# Mutating a nanobody against adenosylcobinamide kinase

Target, adenosylcobinamide kinase from Fretibacterium: MHLIIGGRYSGKRAYALTLFPEGVQVLICDLAREQPEAVTEAGLAINLQEAVRTLLRRDTDATEFFTARLERLRHSVLVGDEVGSGVVPVDPFERLWRDETGFLYQMLAREAERVDRVWAGIPTRLKG

Starting nanobody, numbered sequentially along its chain: QVQLVETGGGLVQPGGSLRLSCTASGFTFSDYAMYWVRQAPGKGLEWLSEITAKSSYISYADSVKGRFTISRDNAKNTLYLQMNSLQPDDTAVYFCAKLKEGYTDLNPENFYWGQGTQVTVSS

Here is the predicted structure of the unmutated complex.
Amino acid sequence: MHLIIGGRYSGKRAYALTLFPEGVQVLICDLAREQPEAVTEAGLAINLQEAVRTLLRRDTDATEFFTARLERLRHSVLVGDEVGSGVVPVDPFERLWRDETGFLYQMLAREAERVDRVWAGIPTRLKG
Amino acid sequence: QVQLVETGGGLVQPGGSLRLSCTASGFTFSDYAMYWVRQAPGKGLEWLSEITAKSSYISYADSVKGRFTISRDNAKNTLYLQMNSLQPDDTAVYFCAKLKEGYTDLNPENFYWGQGTQVTVSS
């Protein structure tokens, strides 16, 4: 499993696509537009932080949801926005989402073979 | 065929109370967050309250905190809004709403809406 994180507009998606062979059709799961269960049906999943919003709204633990699927995700590339930098949100749901996304990223980073952070289009290897 | 049907609106005096109901069908109600939204005459939408699928998280707009209480009965596929201490500026059409599957942003175009129920607070 390969985890890619970075800020909004960091070039994370463009970087993730470079990890796939040229000419290969990459099936992409956009978690801002698809149910979280679809994460296991694609080699590349983007907007990982948005699956956390959907799961929280279902009262489903996001870390448990992904932990149960780790075997099926072992060859996946997962891309998510960095959260938890800057001003703490005043909206209680946004604070919960920020915290739960952080917990998910900690678990995924422990289980991932590779972790990259992308800033201004420049990937930095954090693990692997 | 998502359907949301609001009932319980009406005319009430200032300081009075009403309880709104929203009956849901066409989806697994217990799997989705639900919303109350109102629109006063000549104004835009005001998002009043959110409740998660199993009621673990509930939020309110500052304008209604302490006066309104959202709740749900998942066995009856019904969303509720208890409205106390009603004021004339609570006069509006009240809608229940459900976010469409696969969307996470709270843009009104991404919601299924009920027909609304009128609440009028007047002496």
């Amino acid at each position: 499993m390969h985890l890619i994180i970075g800020g909004r507009y960091s070039g994370k998606r463009a970087y993730a696509l470079t990890l796939f062979p040229e000419g290969v059709q990459v099936l992409i799961c956009d978690l801002a537009r698809e149910q979280p269960e679809a994460v296991t049906e694609a080699g590349l999943a983007i907007n990982l932080q948005e699956a956390v919003r959907t799961l929280l709204r279902r009262d489903t633990d996001a870390t448990e949801f992904f932990t149960a699927r780790l075997e099926r995700l072992r060859h996946s590339v997962l891309v998510g926005d960095e959260v938890g930098s800057g001003v703490v949100p005043v909206d209680p749901f946004e604070r919960l989402w920020r915290d739960e996304t952080g917990f998910l990223y900690q678990m995924l980073a422990r289980e991932a073979e590779r972790v990259d952070r992308v800033w201004a289009g420049i990937p930095t290897r954090l693990k692997g | 065929q998502v359907q949301l049907v609001e009932t319980g609106g009406g005319l009430v005096q200032p300081g009075g109370s009403l309880r709104l109901s929203c009956t849901a069908s066409g989806f697994t109600f217990s799997d989705y967050a639900m919303y109350w939204v109102r629109q006063a005459p000549g104004k835009g939408l005001e998002w009043l309250s959110e409740i998660t699928a199993k009621s673990s998280y509930i939020s309110y707009a500052d304008s209604v905190k302490g006066r309104f209480t959202i709740s749900r009965d998942n066995a009856k596929n019904t969303l509720y809004l208890q409205m106390n201490s009603l004021q004339p500026d609570d006069t509006a059409v009240y809608f229940c709403a459900k976010l469409k599957e696969g969307y996470t942003d709270l843009n009104p175009e991404n919601f299924y809406w009920g027909q609304g129920t009128q609440v009028t607070v007047s002496s």

All structures and binding outcomes here are predictions, untested by experiment.

## The binder's loops and the target's arginines

What effect does the binder mutation pair Y35G+G102I have on binding?

Result: Predicted binding suffers greatly, so the starting design remains the reference, the best design so far. Binder Y35 originally hydrogen-bonds to target R57, and binder G102 pairs backbone to backbone with target R33. The mutant cannot be placed reliably on the target, and neither mutation can be blamed alone.

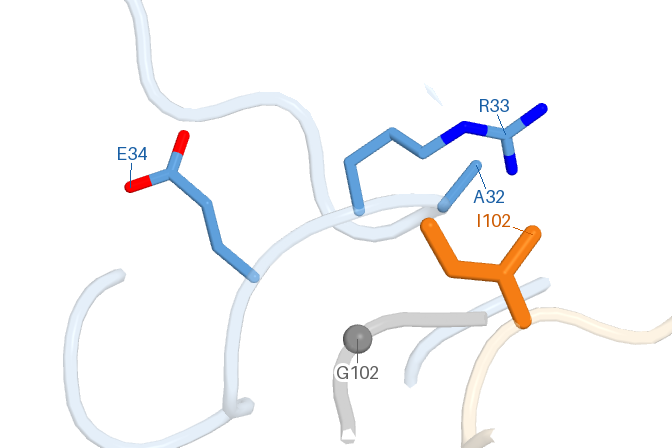
G102I overlaid on the reference pose near target A32, R33 and E34, with the old side chain gray, the new one orange and target residues blue. Here and below, any dashes link polar atoms that lie close in one sampled model; the text follows the consensus of the predictions, so the two can differ.

Is binding diminished in the A53K+G102D mutant?

Result: Yes, predicted binding is sharply diminished. In the reference, binder A53 rests against target R58 while its backbone hydrogen-bonds to target R57 and D59. The mutant has no dependable binding mode. Lysine may be repelled by the arginines, or binder position 102 may need glycine's flexibility.

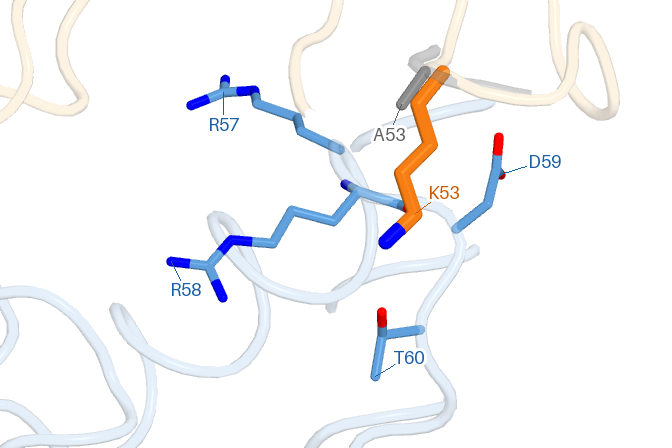
A53K overlaid on the reference pose near target R57, R58 and D59.

Is Y32Q+E101T likely to gain or lose affinity?

Result: Likely neither; predicted affinity holds, and the reference stays. Binder Y32 only grazes target R57, and glutamine finds no lasting contact. Binder position 101 brushes target Q35 before and after. The salt bridge from binder D105 to target R33 disappears, suggesting that it is dispensable.

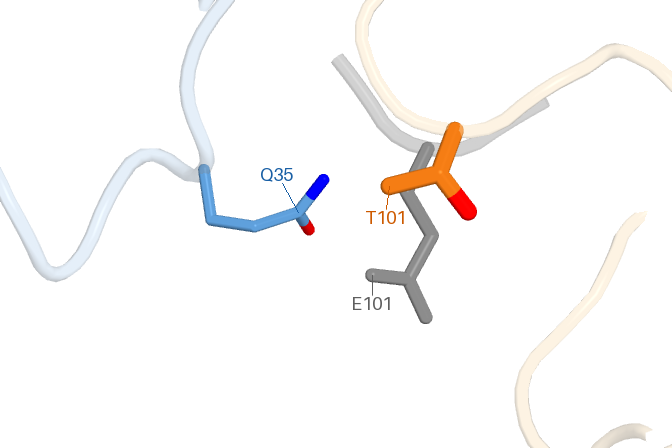
E101T beside target Q35.

How does A33D bind compared with the reference?

Result: It is predicted to bind far more weakly. Binder A33 lies against target R57, and this one mutation leaves no trustworthy complex. An acid beside an arginine looks attractive, but aspartate may crowd the site or repel binder E50, which already pairs with that arginine.

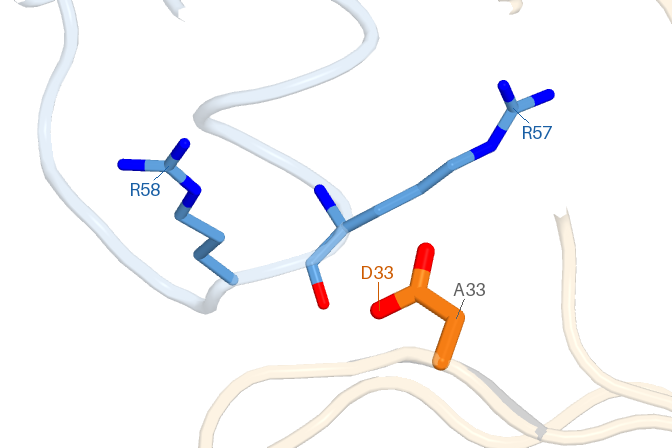
A33D overlaid on the reference pose near target R57 and R58.

What does E101T alone do to binding?

Result: Predicted binding is essentially unaltered, and the mutation is not kept. Threonine settles against target Q35, which glutamate only skims, but the closer contact brings no evident benefit.

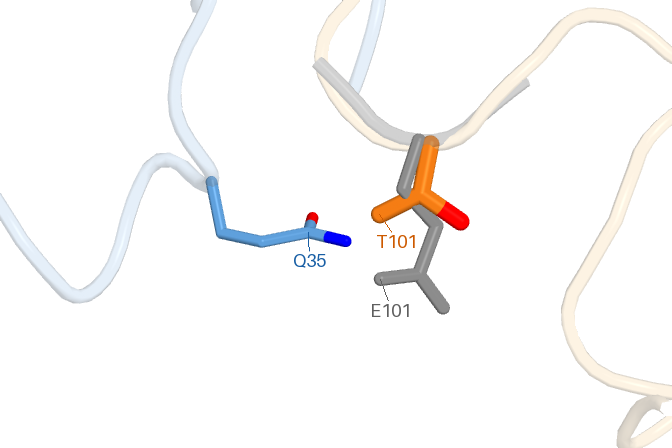
E101T with target Q35.

Is binding diminished in Y35Q+S55H?

Result: Yes, it is predicted to fall steeply. The reference uses binder Y35 to hydrogen-bond to target R57, and the backbone of binder S55 to engage target D59. The mutant's placement is uncertain. Both mutants lacking Y35 fare badly, hinting that its reach matters, though each carries a second mutation.

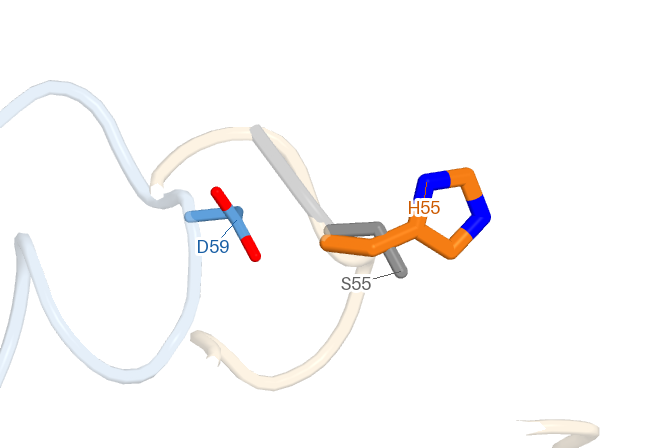
S55H beside target D59.

Should S55G+Y103P gain or lose affinity?

Result: It is predicted to gain affinity and becomes the reference. Binder G55 keeps the backbone hydrogen bond to target D59, which requires no side chain. Proline gives up tyrosine's packing against target R33, but neighbouring binder T104 now lies against target A32 and forms a backbone-to-backbone hydrogen bond with it. Proline's rigid ring may shape the CDR3 loop for that pairing. The gain comes despite lost backbone bonds from binder S56 to target D59 and from binder G102 to target R33.

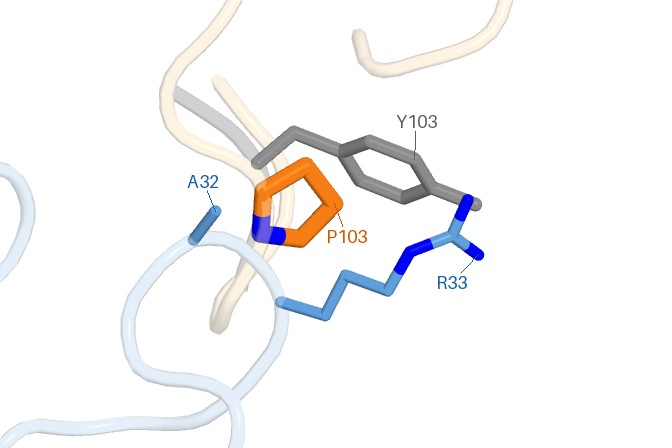
Y103P beside target A32 and R33.

How does A33W+P103E compare with this reference?

Result: It is expected to bind far more weakly. Binder A33 sits against target R57, whereas binder P103 only skims target A32 and R33. No reliable complex emerges for the mutant. Tryptophan, like aspartate, may be too large for alanine's space, although P103E could also contribute.

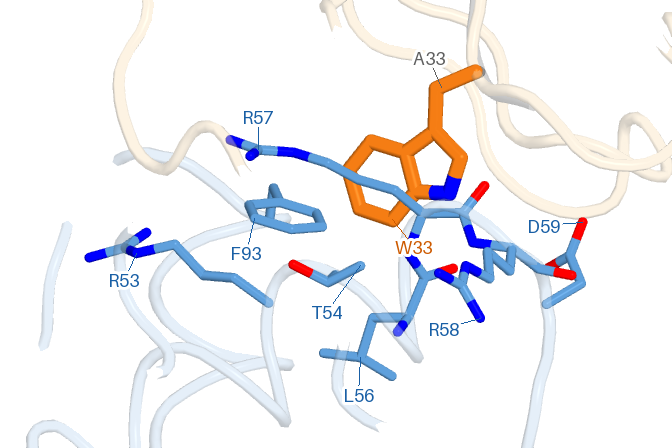
A33W overlaid on the reference pose among target residues including R53, R57 and F93.

What is the effect of E50D+G102Y?

Result: Computed binding suffers badly. In the reference, binder E50 forms a salt bridge with target R57, and binder G102 lightly touches the target from L31 to Q35. Aspartate may be too short for the bridge, or tyrosine too bulky for the turn. Without a credible mutant complex, both remain guesses.

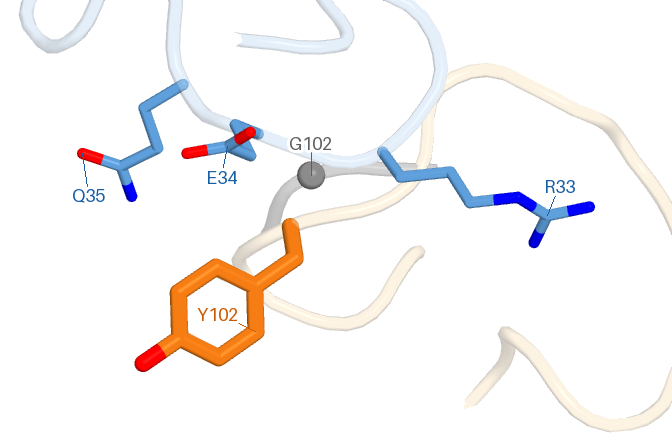
G102Y near target R33, E34 and Q35.

Is binding diminished in E101N+P103E?

Result: Yes, greatly, according to the prediction. Binder E103 gains a salt bridge with target R33, and the starting backbone bonds of binder S56 and G102 return. However, binder N101 loses glutamate's hydrogen bond to target Q35, and binder T104 lets go of target A32. The new charge pair apparently cannot make up for what is lost.

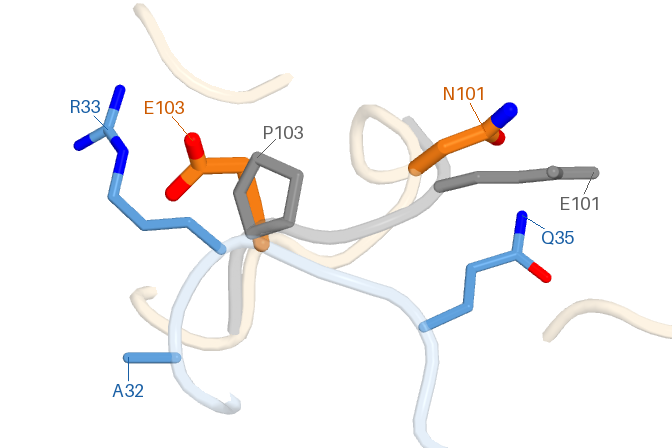
E101N+P103E near target A32, R33 and Q35.

## The CDR2 and CDR3 flanks of the interface

Is S56R+E101D likely to gain or lose affinity?

Result: A gain is predicted, and both mutations enter the reference. Binder position 56 now hydrogen-bonds to target D59 through its backbone instead of its side chain. Binder D101 stays against target Q35 without glutamate's hydrogen bond, and binder Y57 loses contacts with target P92 and F93. These contacts do not explain the improvement, and neither mutation can be credited alone.

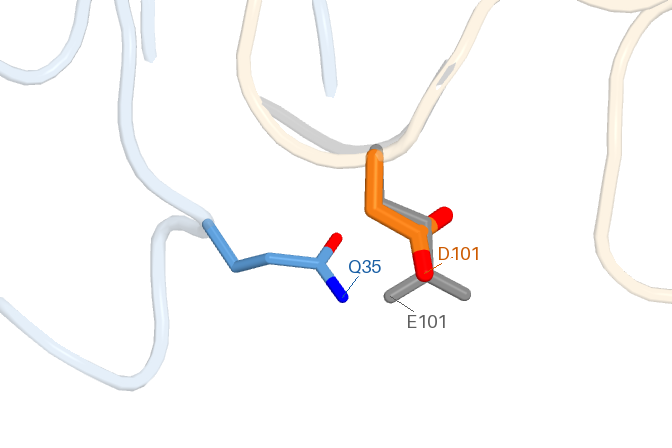
E101D beside target Q35.

How does Y57T bind relative to the reference?

Result: It is predicted to bind more tightly and is carried forward. Binder Y57 leans on target L96, whereas threonine nestles against target P92 and F93. Binder S59 also gains a hydrogen bond to target D91. The smaller side chain probably lets this edge of CDR2 fit the target more closely.

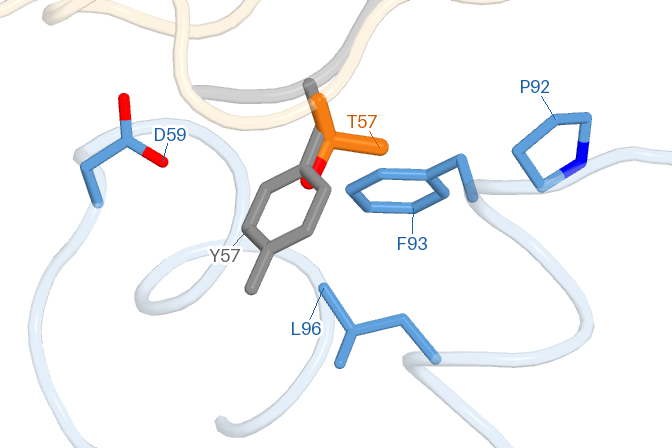
Y57T near target P92, F93 and L96.

What effect does the reversion P103Y have?

Result: Predicted binding suffers, so proline stays. Tyrosine again lies against target R33, and binder D105 recovers its salt bridge to that arginine, but binder T104 loses its backbone bond and packing with target A32. This mutant isolates proline's advantage over tyrosine and suggests that the A32 pairing is worth more than the R33 contacts.

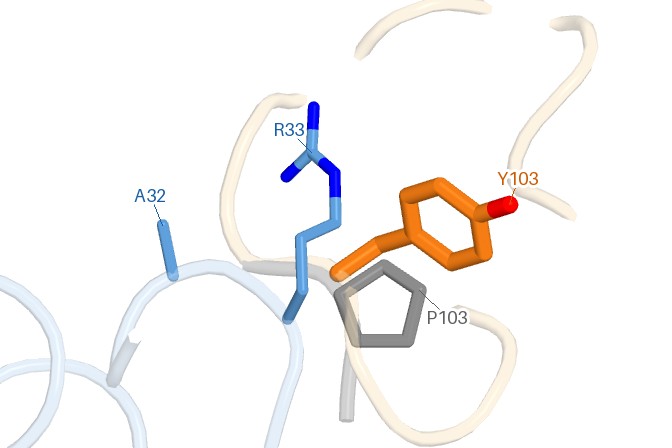
P103Y beside target A32 and R33.

Is binding diminished in E50Y?

Result: Yes, modelled binding is severely diminished. Binder position 50 trades its salt bridge with target R57 for contact with target F93, while binder T52, T57 and D101 each lose some packing. The missing charge probably matters, and the bulky ring may also displace its neighbours.

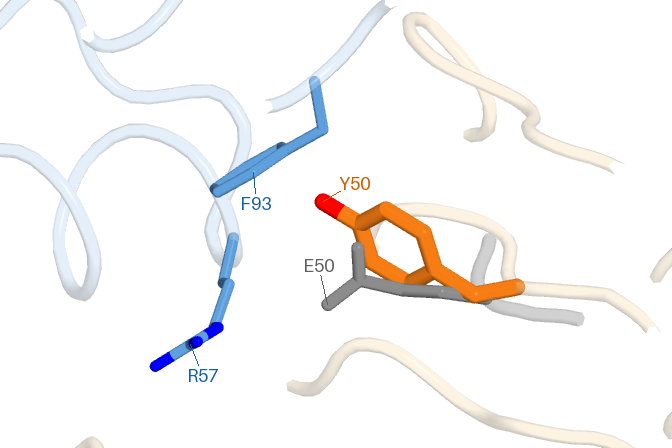
E50Y near target R57 and F93.

Should R56H gain or lose affinity?

Result: Probably neither; computed affinity holds, and arginine is retained. Binder H56 loses a hydrogen bond to the backbone of target D59 but keeps its own backbone bond and packing with that residue. A full positive charge therefore seems unnecessary here.

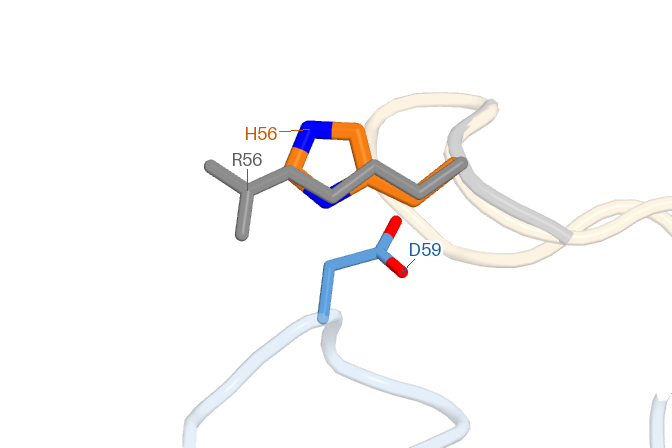
R56H beside target D59.

How does K54S+P103S bind compared with the reference?

Result: It is predicted to bind far more weakly. Binder S54 adds a hydrogen bond to target D59, yet binder G55 and R56 lose their backbone bonds to it. Binder S103 only grazes target A32, and binder D101 no longer rests on target Q35. Disturbed bonding around D59 or a looser CDR3 could be responsible.

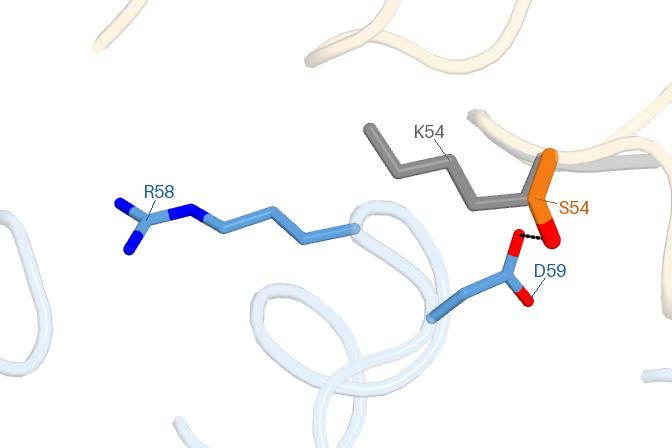
K54S beside target R58 and D59.

## The whole interface

The best design carries S55G+S56R+Y57T+E101D+Y103P. It is predicted to bind far better than the starting nanobody, with a confidently modelled interface.

Its sequence is: QVQLVETGGGLVQPGGSLRLSCTASGFTFSDYAMYWVRQAPGKGLEWLSEITAKGRTISYADSVKGRFTISRDNAKNTLYLQMNSLQPDDTAVYFCAKLKDGPTDLNPENFYWGQGTQVTVSS

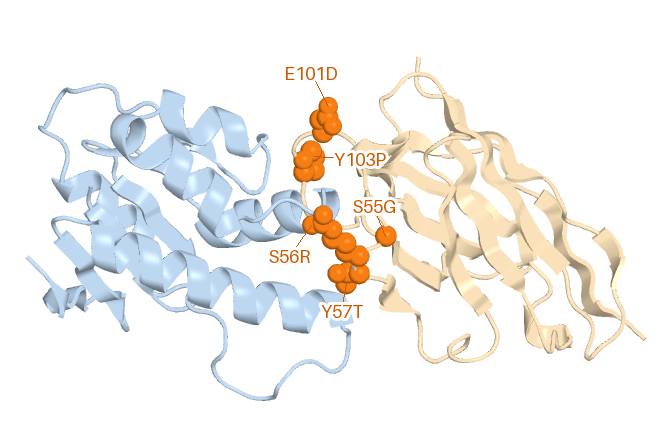
The final complex, with the target pale blue, the binder pale orange and side chains that differ from the start as orange spheres.

The predictions favor a binder that surrounds target R57 with a small A33, a salt-bridging E50 and, less certainly, a hydrogen-bonding Y35. Target D59 is held by binder T52 and the backbone of binder positions 53 to 56, where loop shape appears to matter more than positive charge. At binder position 57, compact threonine suits target P92 and F93. In CDR3, proline is favored at binder position 103, probably because it helps binder T104 pair with target A32.

Binder positions 56 and 101 tolerate some variation. The predictions argue against aspartate at binder position 33, tyrosine at 50, and giving up P103 for contacts with target R33. Bulk at binder position 33, a shorter acid at 50 and replacement of binder G102 also look risky, though that evidence comes only from double mutants.